# Fitting an antibody to a DUF1579 protein

The target was a bacterial protein containing a DUF1579 domain. Its site combined a helical stretch near the N-terminus with several strands and their connecting loops, and the binder was an antibody Fv.

Target sequence: MALIAPAFASGSAAATASPAPPAEAAKPAARPTQGRPDPVAMMAAQKQAIAPLAFMDGEWRGTASTTLPDGSKHVLTQTERVGSFLDGSVKVIEGRGYEADGRVGFNALGIVYFDNARKALRFQAHAMGNSGEYSFKQTADGFVWEIPAGPMTIRYTATIKGGEWHEVGDRVIPGAPDVRFFEMNLKRIGDSSWPAADAVAQE

Starting antibody: VH: QVQLVQSGAEVKKPGASVKVSCKASGYNFLGYTSVWVRQAPGQGLEWMGDLNGINGRTFYSENFKGRVTMTRDTSTSTVYMELSSLRSEDTAVYYCARFDHLKLIIDHWGQGTLVTVSS VL: DIQMTQSPSSLSASVGDRVTITCQASQDIGVYLSWYQQKPGKAPKLLIYYAKFLADGVPSRFSGSGSGQDYTLTISSLQPEDFATYYCLQTQTIPYTFGQGTKLEIK

The predicted pose of the binder on its target:
Amino acid sequence: MALIAPAFASGSAAATASPAPPAEAAKPAARPTQGRPDPVAMMAAQKQAIAPLAFMDGEWRGTASTTLPDGSKHVLTQTERVGSFLDGSVKVIEGRGYEADGRVGFNALGIVYFDNARKALRFQAHAMGNSGEYSFKQTADGFVWEIPAGPMTIRYTATIKGGEWHEVGDRVIPGAPDVRFFEMNLKRIGDSSWPAADAVAQE
Amino acid sequence: QVQLVQSGAEVKKPGASVKVSCKASGYNFLGYTSVWVRQAPGQGLEWMGDLNGINGRTFYSENFKGRVTMTRDTSTSTVYMELSSLRSEDTAVYYCARFDHLKLIIDHWGQGTLVTVSS
Amino acid sequence: DIQMTQSPSSLSASVGDRVTITCQASQDIGVYLSWYQQKPGKAPKLLIYYAKFLADGVPSRFSGSGSGQDYTLTISSLQPEDFATYYCLQTQTIPYTFGQGTKLEIK
């Protein structure tokens, strides 16, 4: 999983788009037999939407590079831990970036889930004291997720294949060339340790 | 509401140092870069440097040649700019400002701190 | 370093006039140009970013254009509250550099 836009902590409308549950799901002229959605069917839809993301599962290590204001690159040793929770209904990603001295310079938790109302994958992200909810789309061999910021969009594009995770971040402004500011190159180093333990026993 | 509240005016003698504070509120301080900009009387605006709120990384203008130090206290959401070896030409209003590094803009400014350097 | 040159350095105009201020960068800065308004004794206020987009709360009589190295701020019908000093700023790379300013005075 890409670095969640580090330092994107603005109170912009895009950054605060963790919407409350829909206040008005529908004003239906719906059939009388169309009551509230069937929980079993909704859980099945979630699992079906998440299952194709299994290629992300595992533990990953490599580098993440961000372009600094002077044009130089800041490089972290990056790790990602990816696994499924809720019996395959959600994908959870922990990103961690280490400075050269071993100090944690970046830490993030992301949740990919299927929104039944939108019929789309969504990405809920928590990093560096900030939270947000963003679009997420699977591609043929990876994914794309985006942070809208007014007329600009931050676009992260990942390609994951052959045990290699390559992800880039671009600033996208209509009418201007894209500007690359981020690149991550990881290798898969093992199976996911998530969930880290068995379920808490009933007894 | 985003606010940047700076410390009060200072009068200093040549050769002294000044440390200006800037307390951030109404936003996640760790998610932004703080910049310092000064304005001498009747003159334009001059970028002095910036400080990343999360990791404390700084970039300084060459015009201040190791005379400037920017630090932060994450527990109080406060940034500091210290300028040493003051000269009379350092008389200026010093602004802290919030830099949105996603949008690459300065979107909010502190009220300014007048520093007067005179004998 | 990227030098930002504004023209004119000052101008006098009447309420209702159309005013144009230009800013030229010494190298290509794409769309990473902002315009600021500063009134005496006040901090600068963001007017326009990415060369052409209005900041929240900025009246529509303000507009910006340009890309690359040449940029323009236009006030379509000058109002009394528009008499101020205007600055462009490039933020493509450090050192971030302001234009020298354009003082707009009432005629």
């Amino acid at each position: 999983m890409a670095l969640i836009a580090p330092a994107f902590a603005s109170g912009s409308a895009a950054a605060t788009a963790s919407p409350a549950p829909p206040a008005e799901a529908a004003k239906p002229a719906a059939r009388p037999t169309q009551g509230r959605p069937d929980p079993v069917a909704m859980m099945a839809a979630q699992k079906q939407a998440i299952a194709p993301l299994a290629f992300m599962d595992g533990e990953w290590r490599g580098t993440a590079s961000t372009t600094l204001p002077d044009g130089s690159k800041h490089v972290l040793t990056q790790t990602e831990r990816v696994g499924s929770f809720l019996d395959g209904s959600v994908k959870v990603i922990e990103g961690r970036g280490y400075e050269a001295d071993g100090r944690v310079g970046f830490n993030a938790l992301g949740i990919v889930y299927f929104d039944n109302a939108r019929k789309a994958l969504r990405f809920q992200a928590h990093a560096m004291g900030n939270s947000g909810e963003y679009s997420f789309k699977q591609t043929a061999d990876g994914f794309v997720w985006e942070i809208p910021a007014g007329p600009m969009t931050i676009r992260y594009t990942a390609t994951i294949k052959g045990g290699e995770w390559h992800e880039v971040g671009d600033r996208v402004i209509p009418g201007a060339p894209d500007v690359r500011f981020f690149e991550m190159n990881l290798k898969r180093i093992g199976d996911s340790s998530w969930p880290a333990a068995d379920a808490v026993a009933q007894e | 509401q985003v606010q940047l509240v700076q410390s009060g005016a200072e009068v200093k003698k040549p050769g002294a140092s000044v440390k200006v504070s800037c307390k951030a509120s109404g936003y996640n301080f760790l998610g932004y870069t703080s910049v310092w900009v000064r304005q001498a009387p009747g003159q334009g605006l001059e970028w002095m440097g910036d400080l990343n709120g999360i990791n404390g990384r700084t970039f300084y203008s060459e015009n201040f040649k190791g005379r400037v130090t920017m630090t932060r206290d994450t527990s109080t959401s406060t940034v500091y700019m210290e300028l040493s070896s003051l000269r009379s030409e350092d008389t200026a209003v010093y602004y802290c400002a919030r830099f949105d590094h996603l949008k690459l803009i300065i979107d909010h400014w502190g009220q300014g701190t007048l520093v007067t350097v005179s004998s | 370093d990227i030098q930002m040159t504004q023209s004119p350095s000052s101008l006098s105009a009447s309420v209702g006039d159309r005013v144009t201020i230009t800013c030229q960068a010494s190298q290509d800065i794409g769309v990473y140009l902002s315009w600021y308004q500063q009134k005496p004794g006040k901090a600068p206020k963001l007017l326009i970013y990415y060369a052409k987009f209005l900041a929240d709360g900025v009246p529509s009589r303000f507009s910006g254009s340009g890309s690359g190295q040449d940029y323009t701020l236009t006030i379509s019908s000058l109002q009394p509250e528009d008499f101020a000093t205007y600055y462009c700023l490039q933020t493509q790379t450090i050192p971030y550099t302001f234009g020298q300013g354009t003082k707009l005075e009432i005629k």

Heavy-chain residues carry H:, light-chain residues carry L:, and target residues have no prefix; numbering runs sequentially along each chain. Every structure and binding change here came from a computational model, and none was observed in an experiment.

## 1. H:H101F

We began in CDR-H3 with H:H101F, at a histidine whose backbone hydrogen-bonded to R171. Computed binding went down. The phenylalanine kept that bond and reached P6, but H:R57 stopped packing against H74, and L:T93 lost its hydrogen bond to P69. Those distant losses may have outweighed the local gain.

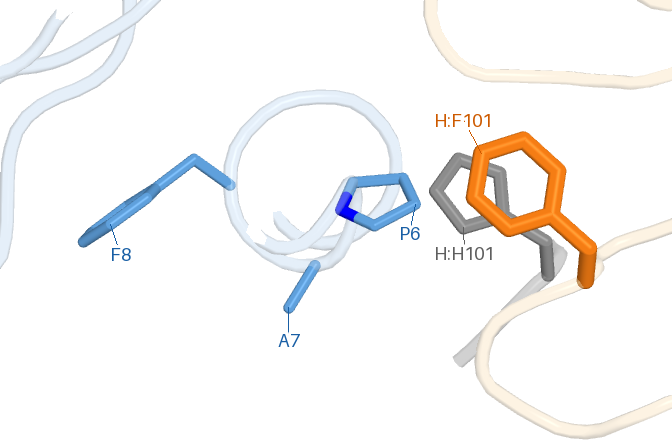
H:H101F near P6, A7 and F8, with the old side chain gray, the new one orange and target residues blue. These views use one predicted model apiece and draw its polar contacts as dashes; some don't hold up in repeat predictions, and the text doesn't count them.

## 2. H:H101F and L:I94V

Next, H:H101F was paired with L:I94V in CDR-L3, where the isoleucine lay against P69 and D70 and made a backbone hydrogen bond with P69. The pair was predicted to impair binding severely. The model could not place the antibody reliably, leaving no contacts to explain the drop.

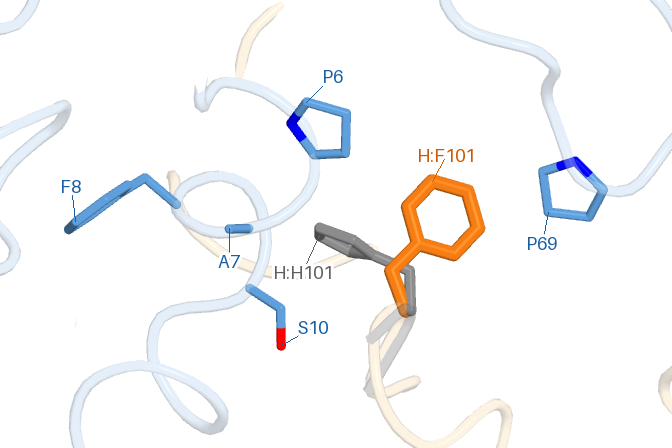
H:H101F with P6, A7, F8, S10 and P69.

## 3. H:F59I and H:L102Q

H:F59I replaced a CDR-H2 ring resting on L68, P69 and D70. H:L102Q replaced a CDR-H3 leucine that touched A5 and I154 and bonded to R171 through its backbone. Computed binding fell sharply, again without a dependable pose. Losing the ring or putting a polar amide among nonpolar neighbors could each have been costly.

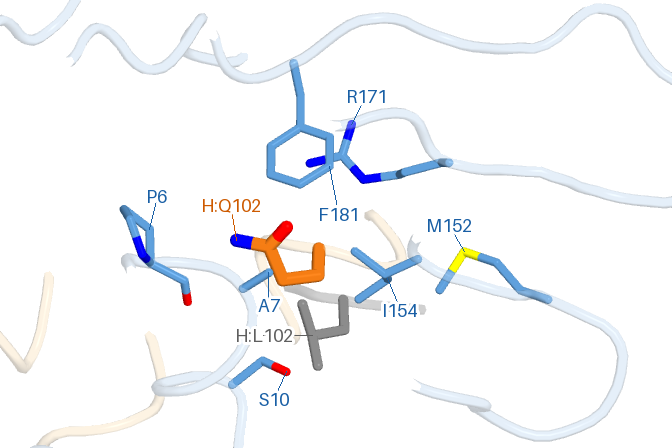
H:L102Q with target residues including M152, I154, R171 and F181.

## 4. H:D100W and L:Y50F

H:D100W changed a CDR-H3 aspartate with no lasting target contact, while L:Y50F removed the hydroxyl from a CDR-L2 ring lying on P151, M152 and I173. Computed binding went far down, and the pose was uncertain. A bulky tryptophan might have distorted its loop, but neither swap was tested alone. The starting design remained the running best.

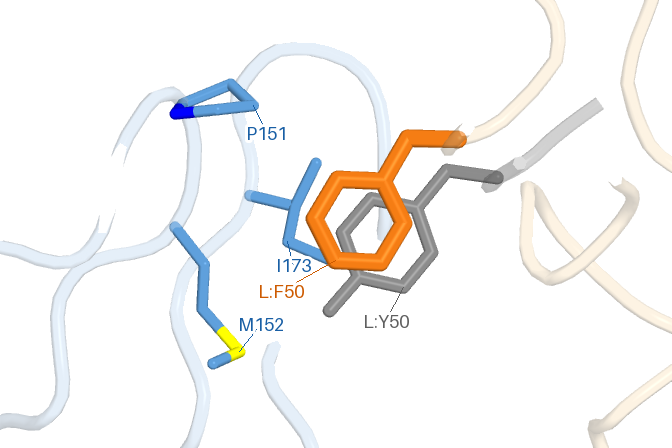
L:Y50F beside P151, M152 and I173.

## 5. H:G31S and L:Y32F

In CDR-H1, H:G31S added a side chain where glycine had only grazed A7, A9 and N130. In CDR-L1, L:Y32F altered a ring packed against I173 and V179. Computed binding went up, and both swaps entered the running best.

The pose shifted, and the serine hydrogen-bonded to N130, although H:N28 stopped packing there. The phenylalanine kept the tyrosine's nonpolar partners, which offered a hydroxyl little. Either swap could have supplied the gain.

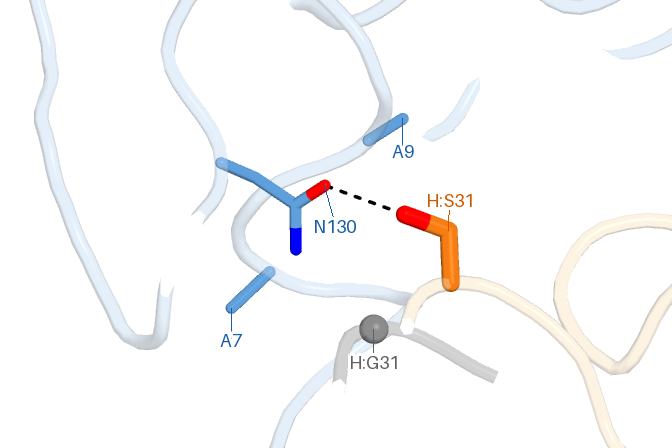
H:G31S near A7, A9 and N130.

## 6. H:L102W

H:L102W came alone, at a leucine that now touched A149 and I154 and still bonded to R171. This swap was predicted to impair binding greatly. No trustworthy pose emerged; perhaps the double ring was too large for the space.

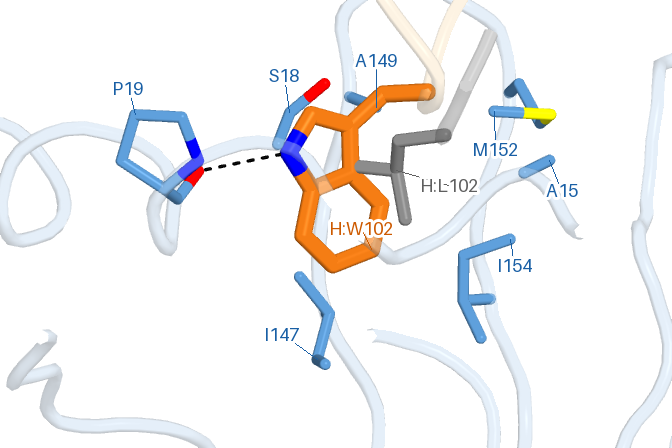
H:L102W with target residues including I147, A149, M152 and I154.

## 7. L:I94A

L:I94A trimmed the isoleucine that sat on P69 and D70 and shared a backbone bond with P69. Computed binding dropped.

Alanine kept those contacts, but the pose moved. L:Y96 reached P69 and H:N28 bonded to G129, while H:F59 and L:T93 lost their hold on P69, and H:K103 left A149. Isoleucine's bulk probably helped seat the antibody, consistent with the earlier setback involving valine.

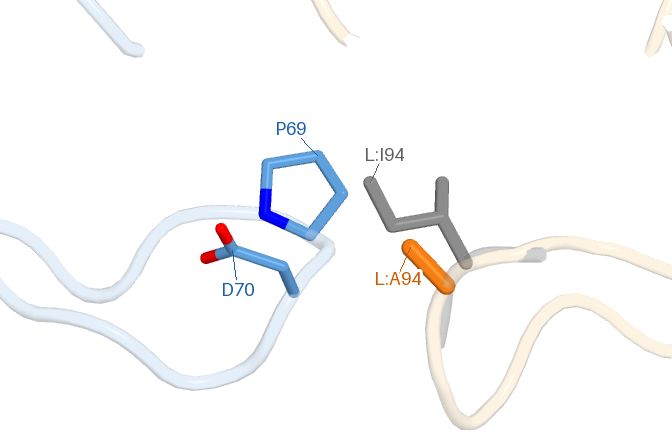
L:I94A against P69 and D70.

## 8. H:L102T and H:K103L

Back in CDR-H3, H:L102T replaced the leucine contacting A149, I154 and R171, and H:K103L replaced a lysine resting on A149. Computed binding went down steeply.

The new leucine still touched A149. Threonine found S10 and M152, but gave up I154 and the backbone bond to R171. Its hydrogen bond to S10 was plausibly poor compensation, though the lost lysine charge may also have mattered.

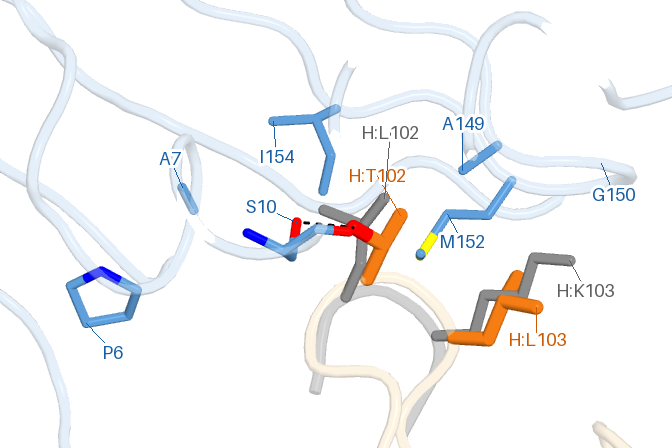
H:L102T and H:K103L with target residues including S10, A149, M152 and I154.

## 9. L:T93I

L:T93I changed a CDR-L3 threonine that hydrogen-bonded to the backbone of P69. The swap was predicted to improve binding and joined the running best.

Isoleucine gave up the bond and packed against D70. Even aspartate offers some carbon surface, and covering it may have been worth more than a hydrogen bond that water could replace.

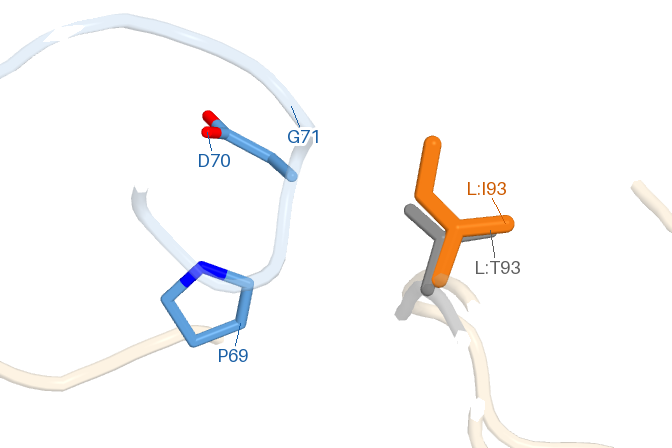
L:T93I beside P69, D70 and G71.

## 10. H:L102I, L:F53N and L:I93L

This step combined H:L102I, where leucine now contacted A9, I154 and R171; L:F53N, at a CDR-L2 ring on P151 and P174; and L:I93L, at the isoleucine on D70. Computed binding declined sharply.

In a shifted pose, H:I102 kept I154 and R171 and met A15 through A17. L:N53 retained only P151, and L:L93 merely brushed its target loop. L:V31 also left A176, and L:F32 left I173. Looser light-chain packing was a likely cause, though no single swap could be blamed.

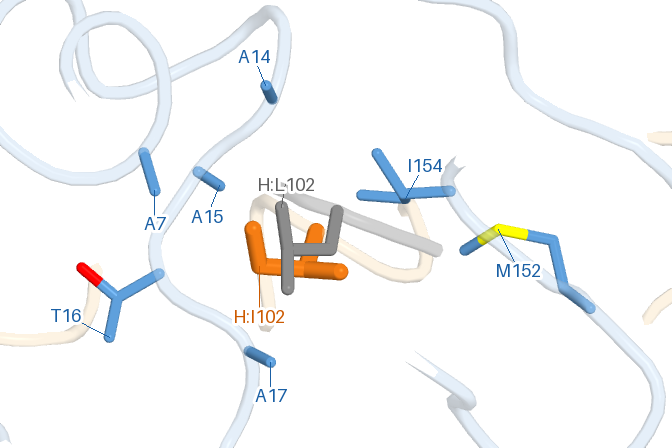
H:L102I with target residues including A15, T16, A17 and I154.

## 11. H:H101F and H:L102F

H:H101F returned alongside H:L102F. Both old residues bonded to R171 through their backbones, and the leucine also touched A9 and I154. Computed binding rose, and the pair was carried forward.

Both backbone bonds survived. H:F101 packed on T66, while H:F102 nestled among I4, P6, A7, I154 and F181. H:S31 gained A9, and H:I54 slipped off M128. A single nonpolar ring seemed to fill the space at H:102 without tryptophan's bulk. Still, H:L102F was never tried alone, and H:H101F had lowered computed binding in the starting design, so context probably mattered.

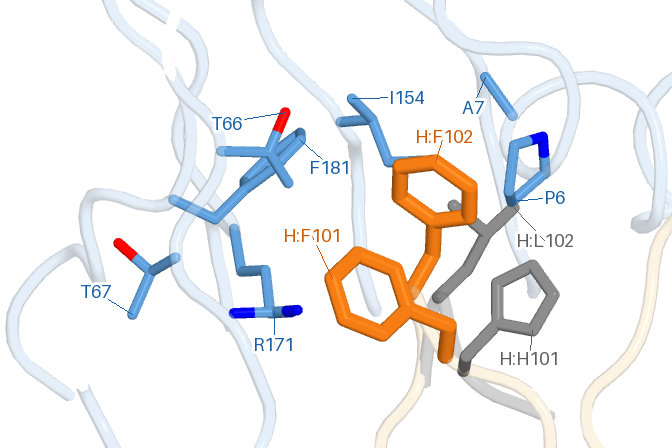
H:L102F and H:H101F with target residues including P6, T66, I154, R171 and F181.

## 12. H:Y32V, H:F102Y and L:F53W

H:Y32V removed a CDR-H1 ring from A9, H:F102Y added a hydroxyl to the ring between the target's N-terminus, I154 and F181, and L:F53W enlarged the ring on P151 and P174. Together they were predicted to impair binding substantially.

Valine made no stable contact, tyrosine lost I4, A7 and F181, and tryptophan lost P174, although H:F101 gained P69. The hydroxyl may have suited its greasy surroundings poorly, but all the swapped positions lost packing.

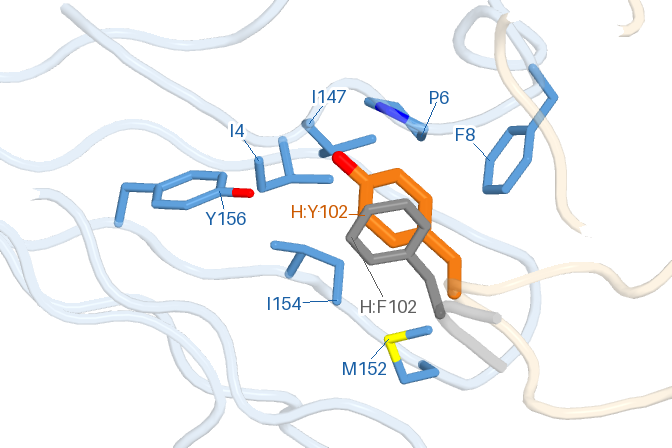
H:F102Y with target residues including I4, P6, I154 and Y156.

## 13. H:I54N, H:F99Y and H:L104K

H:I54N changed a CDR-H2 residue that only skimmed A5 and M128. In CDR-H3, H:F99Y changed one with no persistent target contact, and H:L104K changed one packed on R171. Up went computed binding, giving a new running best.

Asparagine settled against M128, H:F101 reached F181, and H:Y99 stayed off the target. Lysine kept the packing on R171 but brought like charges together, which is normally unfavorable. Better packing may have offset that; the contacts did not fully explain the gain.

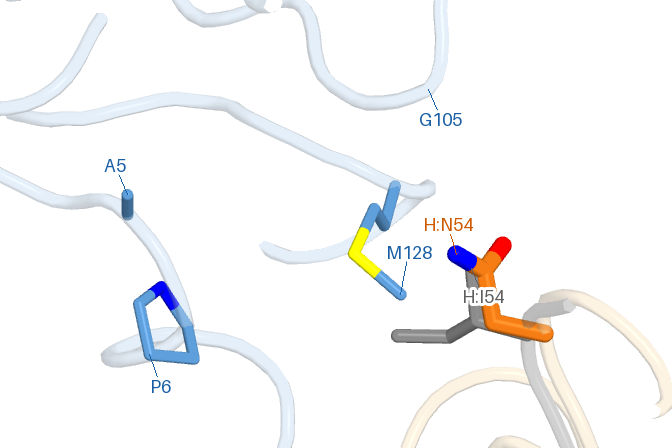
H:I54N near A5, P6, G105 and M128.

## 14. H:S31T

H:S31T added a methyl group to the serine hydrogen-bonded to N130. Computed binding was essentially unchanged, so serine stayed. Threonine exchanged that bond for packing on M128, apparently an even trade.

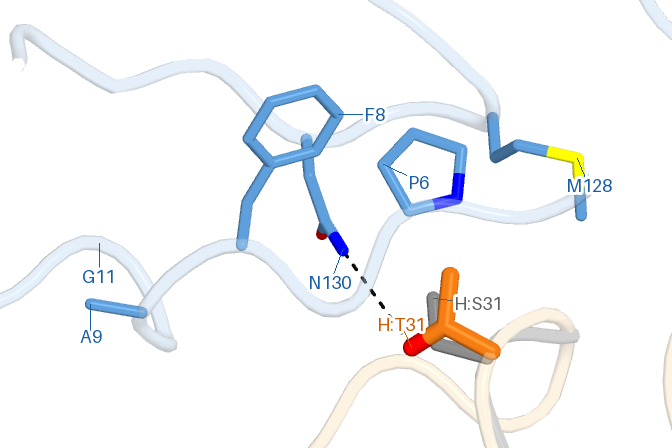
H:S31T with target residues including A9, M128 and N130.

## What the target wanted

The best design overall came from step 13 and carried H:G31S, H:I54N, H:F99Y, H:H101F, H:L102F, H:L104K, L:Y32F and L:T93I. Its predicted binding was far stronger than the start's, with a confidently modelled interface.

Final antibody: VH: QVQLVQSGAEVKKPGASVKVSCKASGYNFLSYTSVWVRQAPGQGLEWMGDLNGNNGRTFYSENFKGRVTMTRDTSTSTVYMELSSLRSEDTAVYYCARYDFFKKIIDHWGQGTLVTVSS VL: DIQMTQSPSSLSASVGDRVTITCQASQDIGVFLSWYQQKPGKAPKLLIYYAKFLADGVPSRFSGSGSGQDYTLTISSLQPEDFATYYCLQTQIIPYTFGQGTKLEIK

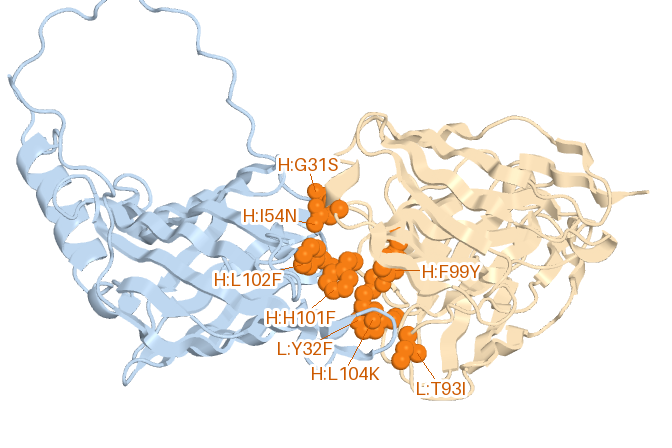
The final complex, with the target pale blue, the binder pale orange and the changed side chains as orange spheres.

At the center, the predictions favored paired phenylalanines at H:101 and H:102, with their backbones bonded to R171 and their rings covering T66, I154, F181 and the N-terminal helix. Around P69 and D70, they favored isoleucines at L:93 and L:94, next to H:F59. Rings at L:32, L:49, L:50 and L:53 covered the nonpolar patch including P151, I173 and V179. Polar contacts came from H:N28 and H:S31 at N130, H:Y32 at S10 and H:R57 at H74, with threonine also tolerated at H:31.

The predictions argued against tryptophan at H:102 and against shrinking L:I94. Less certainly, since those swaps came in groups, they disfavored polar side chains at H:102 and removing the rings at H:32, H:59 or L:53.